# Tuning a minibinder against pseudouridine synthase

A histidine on one of the target's helices stands out at this site, with several residues from the binder's N-terminal end gathered around it. The target is a pseudouridine synthase from Bacillota, and the binder is a 63-residue design with two helices.

Target sequence: MQRLDKILSEAGVASRKELKSLIRAGRVTVDGAVVREEAKKFDEAACTIAVDGAAVEKYRKVLLMLHKPAGYVTSTDDPRDRTVMELIPERYRKFGVTPVGRLDKETEGLLLLTNDGDLAHRILSPRSGVWKTYYAEHEGTASAEDCAAFEAGLTLGDGTKCLPARLEPQGHGKSLIHVQEGKYHQVRRMMAARGMPVTYLKRIAEGGLTLGGLEKGAVAELDVV

Starting binder: RSMAEYFFEEFMEAFEDFLHQLKFIAKGNYTDEDLQLLKDMYEYFLEQLKEFLRAARRELRRR

Predicted starting complex, target first:
Amino acid sequence: MQRLDKILSEAGVASRKELKSLIRAGRVTVDGAVVREEAKKFDEAACTIAVDGAAVEKYRKVLLMLHKPAGYVTSTDDPRDRTVMELIPERYRKFGVTPVGRLDKETEGLLLLTNDGDLAHRILSPRSGVWKTYYAEHEGTASAEDCAAFEAGLTLGDGTKCLPARLEPQGHGKSLIHVQEGKYHQVRRMMAARGMPVTYLKRIAEGGLTLGGLEKGAVAELDVV
Amino acid sequence: RSMAEYFFEEFMEAFEDFLHQLKFIAKGNYTDEDLQLLKDMYEYFLEQLKEFLRAARRELRRR
């Protein structure tokens, strides 16, 4: 049982101050009946609430997958650049979803968002060792020696030692790259260290989740694992 | 565990990358590209710290 004003506040309808006025003005119905008492309690799982006749989707924990386009920063707010939040439907933004796992501005692909901290830690913890798969277009063509170097664990120009990774050539200038960590610009730096600078990068899988057929810029809600 | 705690871990990873690069440059055998990478890593871990602070503030408001 929960107060009407708290149910509406958590659903992102308005601030608690504004909700008192809105409710007392008779603009809220619960199961079709006007309720003017902001403190009245309801079973939020069992009731249907509307504001000005429009049904309210109650707060819930969600996991979203976005096919992130290039040109958007992975942030909740940025003074200079467009953020991935512009691509998230308002109903989910009202629930306070944020990106988990980051893609660089010019990197395309699988980006997850959630408002569930336990889920974020379980699936996407930075130290979880979750494998990620990238599709890259790049200069040059990957050789067997390049693949062996990835499996052995590359040392980058600044002495950074990478964990074992996997490089799968996909023809001229194209490769799949599998990494189990997320160091700063790691895939780009690894490919550059082998003389194959990346010109296009797309994350296509992370932790058993795949991008599948999700179109660029589109969002899908995932079932919680 | 909370979203703030999650973003703290993201910040720590980014900060460790920055510290590694900073130590590398301090040894004196670096290029202009290495300096640019350091600057980029600095800006990157600051963004993670901002996300942590935003998450922490959201949690306070929900109490």

Every structure and binding effect here is computed, not measured. Each mutant is built on the running best, initially the starting binder, and mutations always refer to binder residues.

1. Q: Binder Glu16 forms a salt bridge with target Arg127, and Glu51 hydrogen-bonds to target Ser75 and Thr76. After p.Glu16Asp and p.Glu51Met, does binding go down? A: Yes, it is predicted to drop. The shorter Asp16 has no lasting contact, and Met51 only brushes the target's Thr76 loop. Either loss of polar contacts could be responsible.

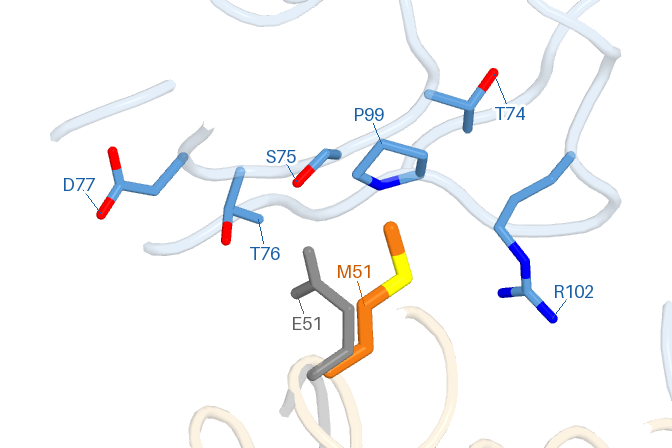
The p.Glu51Met site, with the old side chain gray, the new one orange, and target residues including Ser75 and Thr76 blue. The close-ups each come from a single predicted structure, whose polar contacts are dashed; the text goes by what most predictions agree on, which may be fewer bonds.

2. Q: Binder Ser2 (through its backbone), Glu9 and Arg54 hydrogen-bond to target His121, Ser125 and Thr76, respectively. Is the mutant with p.Ser2Arg, p.Glu9Gln and p.Arg54Lys tighter or looser than the running best? A: Looser, as modelled. Lys54 keeps its bond, while Arg2 and Gln9 lose theirs, which may explain the decline.

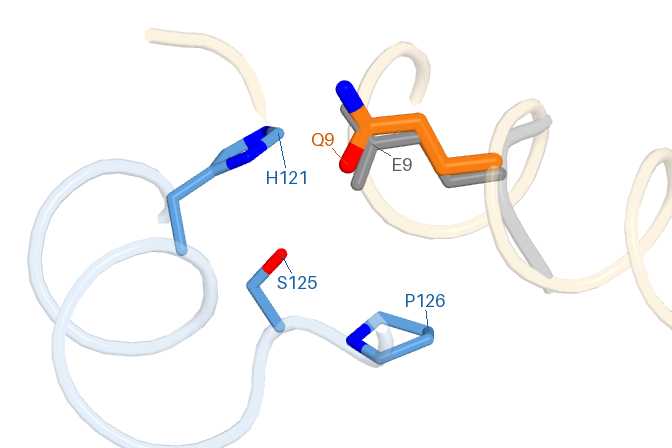
The p.Glu9Gln site beside target His121, Ser125 and Pro126.

3. Q: Binder Glu13 pairs with target Arg127, Met41 rests against target Tyr184, and Gln48 hydrogen-bonds to target Arg102. Quick check on p.Glu13Asp, p.Met41Leu and p.Gln48Asn: gain, loss, or wash? A: A predicted wash, so they are not kept. All three interactions survive, probably because each replacement preserves the original chemistry.

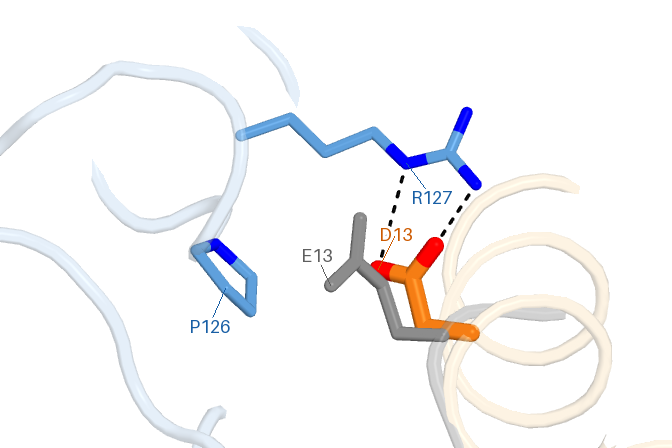
The p.Glu13Asp site beside target Pro126 and Arg127.

4. Q: Binder Met3 nestles among target Thr114, Asn115, Gly117 and Ala120, while Glu5 leans on target His121. Do p.Met3His and p.Glu5Tyr improve binding? A: No, predicted binding worsens. His3 bonds to target Thr98 but leaves Thr114 and Ala120. Tyr5 still touches target His121, but binder Ser2 and Tyr6 lose their hold on it, suggesting that this end sits less snugly.

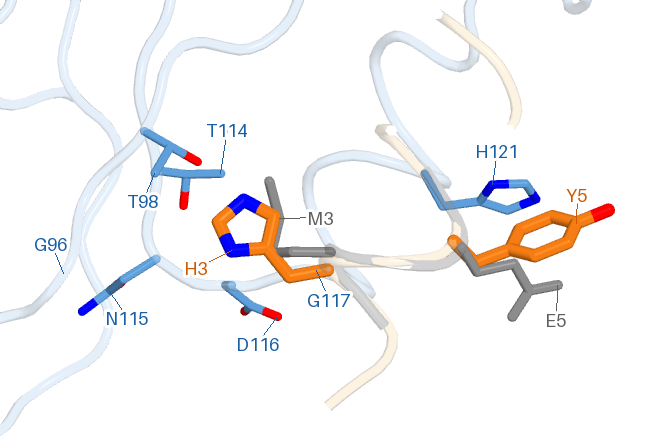
The p.Met3His and p.Glu5Tyr sites near target Thr98, Asn115, Gly117 and His121.

5. Q: Binder His20 hydrogen-bonds to target Asp158 and Thr160, and Glu51 to target Ser75 and Thr76. With p.His20Tyr and p.Glu51Ser, does binding match, exceed, or fall short of the running best? A: It is predicted to fall short. Tyr20 merely grazes its neighbours, and the short Ser51 bonds to target Arg102 instead. That new bond apparently cannot repay the losses.

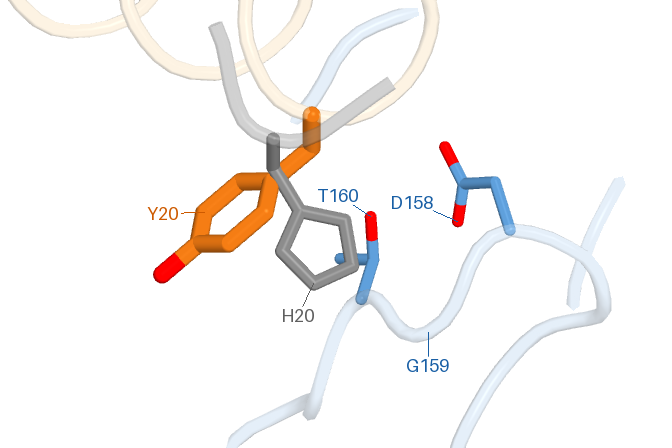
The p.His20Tyr site beside target Asp158, Gly159 and Thr160.

6. Q: Binder Glu10 and Glu13 touch target Pro126, and Glu13 also pairs with target Arg127. Does binding drop after p.Glu10Lys and p.Glu13Gln? A: Yes, predicted binding falls steeply. Lys10 still touches the proline, but Gln13 loses the salt bridge. Removing two negative charges and adding a positive one near an arginine is a plausible cause.

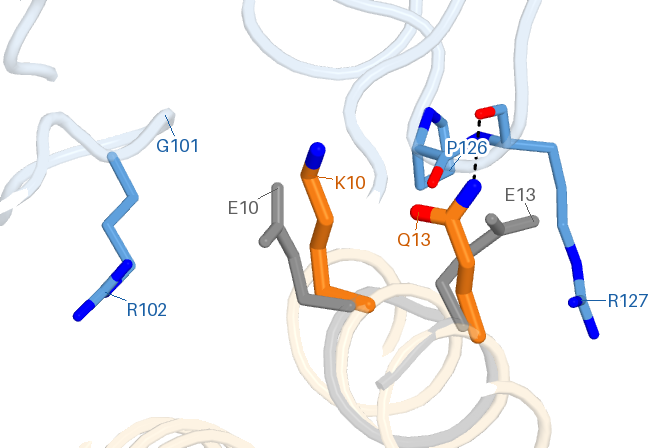
The p.Glu10Lys and p.Glu13Gln sites near target Arg102, Pro126 and Arg127.

7. Q: Binder Gln21 skims target Asp158, and Phe24 lies against it. Do p.Gln21Asn and p.Phe24Asp make a tighter or looser binder? A: Neither; predicted affinity is about level, and both are set aside. Asn21 gains a hydrogen bond to that aspartate, and Asp24 stays in contact. The bond may offset the cost of bringing two acids together.

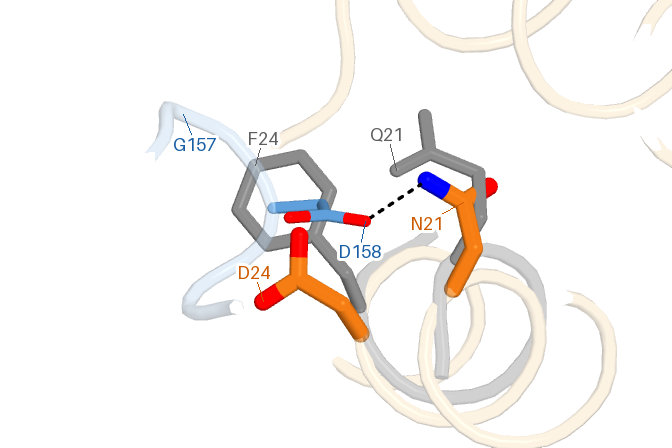
The p.Phe24Asp and p.Gln21Asn sites beside target Gly157 and Asp158.

8. Q: The backbone of binder Ser2 bonds to target His121, and Tyr44 contacts target Arg102 and Tyr184. Are p.Ser2Tyr and p.Tyr44Met a gain, loss, or wash? A: A computed wash, leaving the running best unchanged. Tyr2 loses the bond, but Met44 keeps both partners, suggesting that this packing does not require a ring.

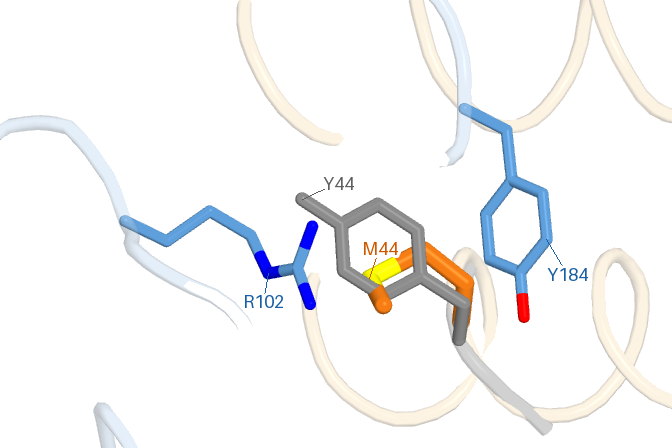
The p.Tyr44Met site beside target Arg102 and Tyr184.

9. Q: Binder Asp17 hydrogen-bonds to the backbone of target Tyr184, and Gln48 to target Arg102. Do p.Asp17Gln and p.Gln48Asn improve binding? A: Yes, predicted binding improves, and this becomes the running best. Gln17 keeps the backbone bond and also lies against target Lys183, while Asn48 hardly reaches its arginine. Glutamine's extra length at 17 may help, although no mutant tests it alone.

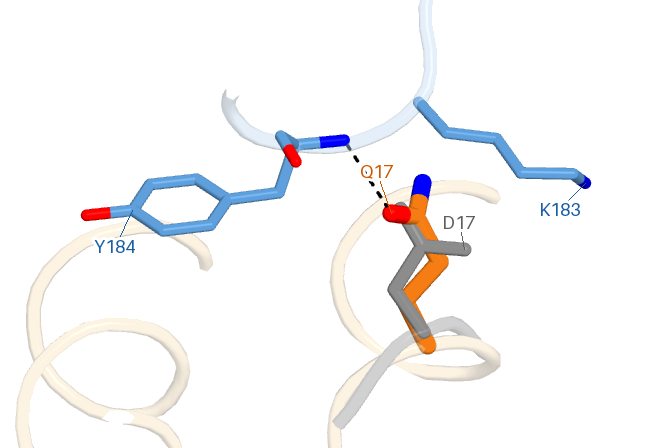
The p.Asp17Gln site beside target Lys183 and Tyr184.

10. Q: Binder Met3 fills its niche by target Thr114 and Ala120, and Asp40 touches target Tyr184. Does the mutant with p.Met3Lys and p.Asp40Ile retain, exceed, or fall short of the running best's binding? A: It falls far short in the prediction. No reliable binding arrangement emerges, so contacts cannot explain why. Putting a charge into methionine's niche is one possibility.

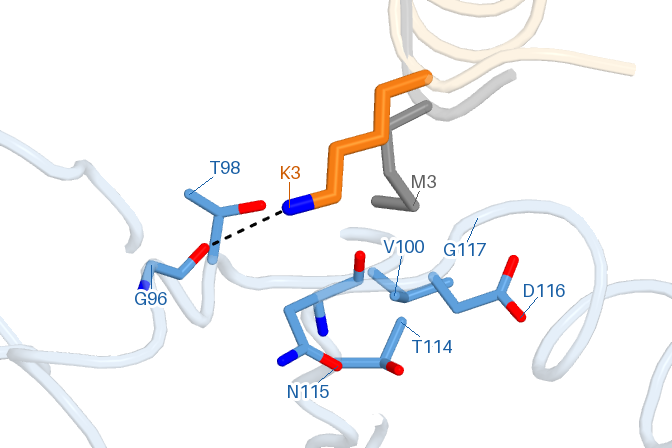
The p.Met3Lys site with target Thr98, Val100, Thr114 and Asn115.

11. Q: Binder Phe7 rests on target Thr98, Met12 has no regular partner, and Glu47 sits near the like-charged target Asp78. After p.Phe7Lys, p.Met12Gln and p.Glu47Ser, does binding go down? A: No, it is predicted to rise, and all three join the running best. Lys7 hydrogen-bonds to target Thr98 and the Pro99 backbone, Gln12 to target Arg127, and Ser47 to target Arg102. New bonds and reduced repulsion probably contribute, in unknown shares.

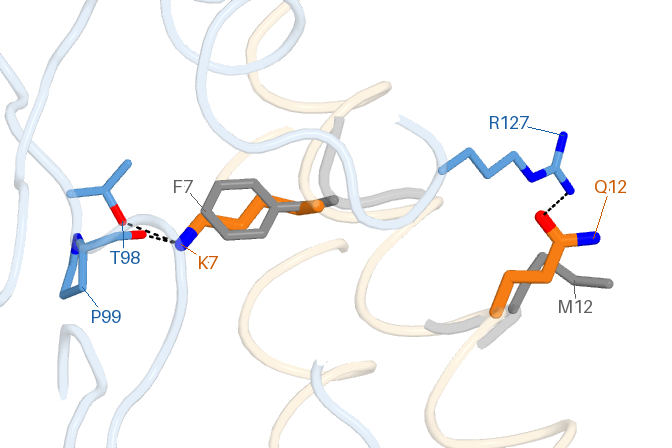
The p.Phe7Lys and p.Met12Gln sites with target Thr98, Pro99 and Arg127.

12. Q: Binder Glu5 now only brushes target His121. Tyr6 sits among target Val100, Ala120 and His121, bonding to the Gly101 and Leu124 backbones. Is binding tighter or looser with p.Glu5Ser and p.Tyr6Phe? A: Neither; modelled affinity is similar, and the running best stays. Ser5 remains marginal. Phe6 loses those two bonds but keeps most packing, so the ring seems to matter more than the hydroxyl.

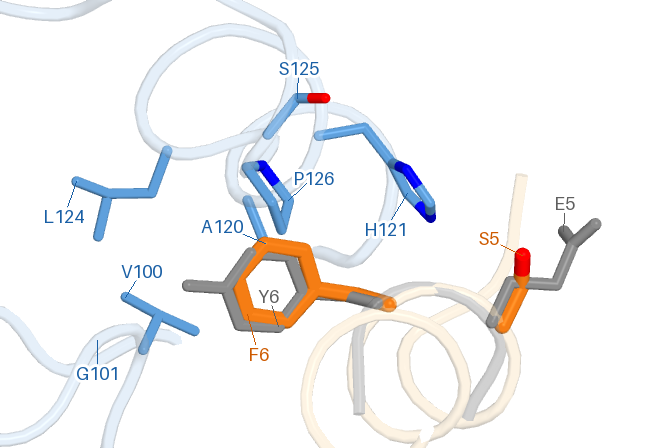
The p.Tyr6Phe and p.Glu5Ser sites near target Val100, Gly101, His121 and Leu124.

13. Q: Binder Tyr6 occupies that same pocket, and Gln21 lies against target Asp158. Quick check on p.Tyr6Phe with p.Gln21His: gain, loss, or wash? A: A predicted wash, and neither is carried forward. Phe6 stays seated, and His21 adds a hydrogen bond to the aspartate. Such a bond may gain little over bonding to water.

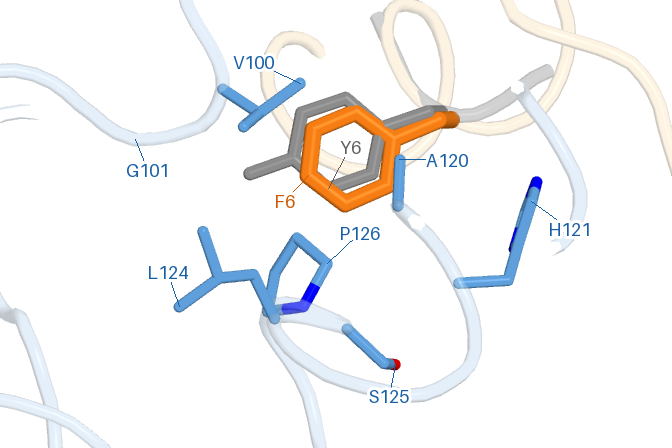
The p.Tyr6Phe site among target Val100, Ala120, His121, Leu124 and Pro126.

14. Q: Binder Ser2 and Tyr6 bond through their backbones to target His121, which Glu5 grazes. Do p.Ser2Thr, p.Glu5Ser and p.Tyr6Phe improve binding? A: No, the computed effect is roughly neutral, so the running best stands. Both bonds persist, and Ser5 adds another to the histidine. Small gains may balance the loss of tyrosine's hydroxyl.

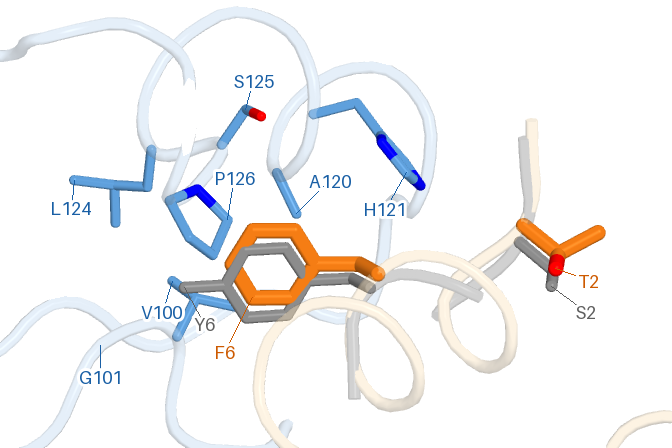
The p.Tyr6Phe and p.Ser2Thr sites near target Val100, Ala120 and His121.

15. Q: Binder Arg1 bonds to target Asp118 and His121, Glu13 now touches only target Pro126, and Glu51 bonds to target Thr76. With p.Arg1Trp, p.Glu13Met and p.Glu51Tyr, does binding match, exceed, or fall short of the running best? A: It is predicted to fall far short. The binder cannot be placed reliably, leaving no contacts to interpret. Bulky, uncharged replacements may suit these largely polar patches poorly.

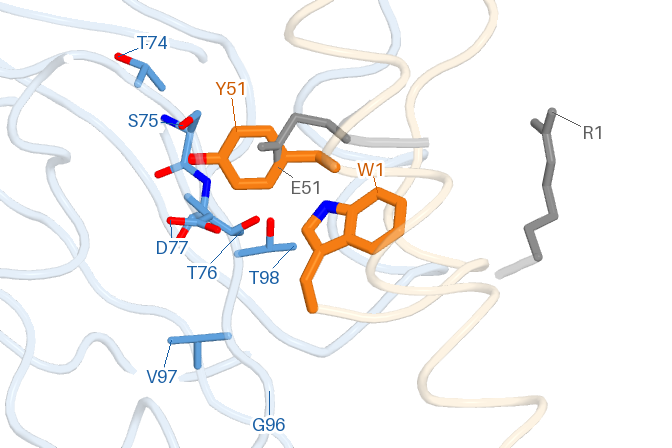
The p.Glu51Tyr and p.Arg1Trp mutations laid onto the earlier design's pose, with target Ser75, Thr76, Asp77 and Thr98.

The best design overall is mutant 11, which carries p.Phe7Lys, p.Met12Gln, p.Asp17Gln, p.Glu47Ser and p.Gln48Asn. It is predicted to bind better than the start, with a confidently modelled interface.

Final binder: RSMAEYKFEEFQEAFEQFLHQLKFIAKGNYTDEDLQLLKDMYEYFLSNLKEFLRAARRELRRR

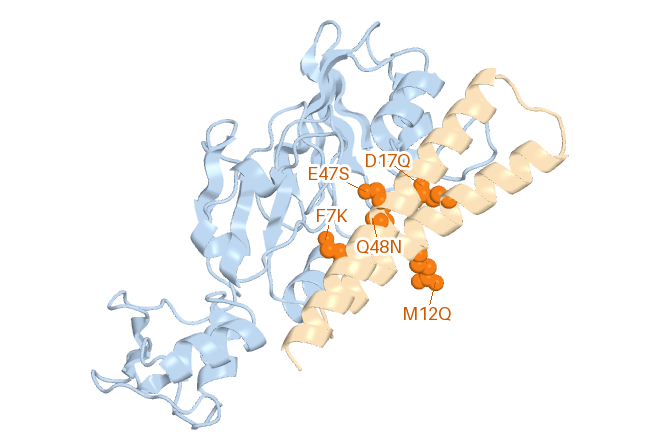
The final complex, with the target pale blue, the binder pale orange, and side chains that differ from the start as orange spheres.

## What this target wants

Near target Val100, Ala120 and His121, the predictions favor methionine at binder position 3 and an aromatic ring at 6, either tyrosine or phenylalanine. Binder positions 37, 40, 41 and 44 form another packing patch around target Tyr184, where leucine at 41 and methionine at 44 appear tolerated.

Elsewhere, they favor hydrogen-bonding side chains: Lys7 for target Thr98, Gln12 for target Arg127, Gln17 for the target's Tyr184 backbone, and Ser47 and Asn48 for target Arg102. They also favor keeping an acid at binder position 13, and Glu51 against target Thr76.

The changes to avoid are histidine or lysine at binder position 3, stripping acids from 9, 10 and 13, and replacing Glu51. An acid at 47, beside target Asp78, also looks unhelpful. Because every mutant combines mutations, each of these preferences remains an inference.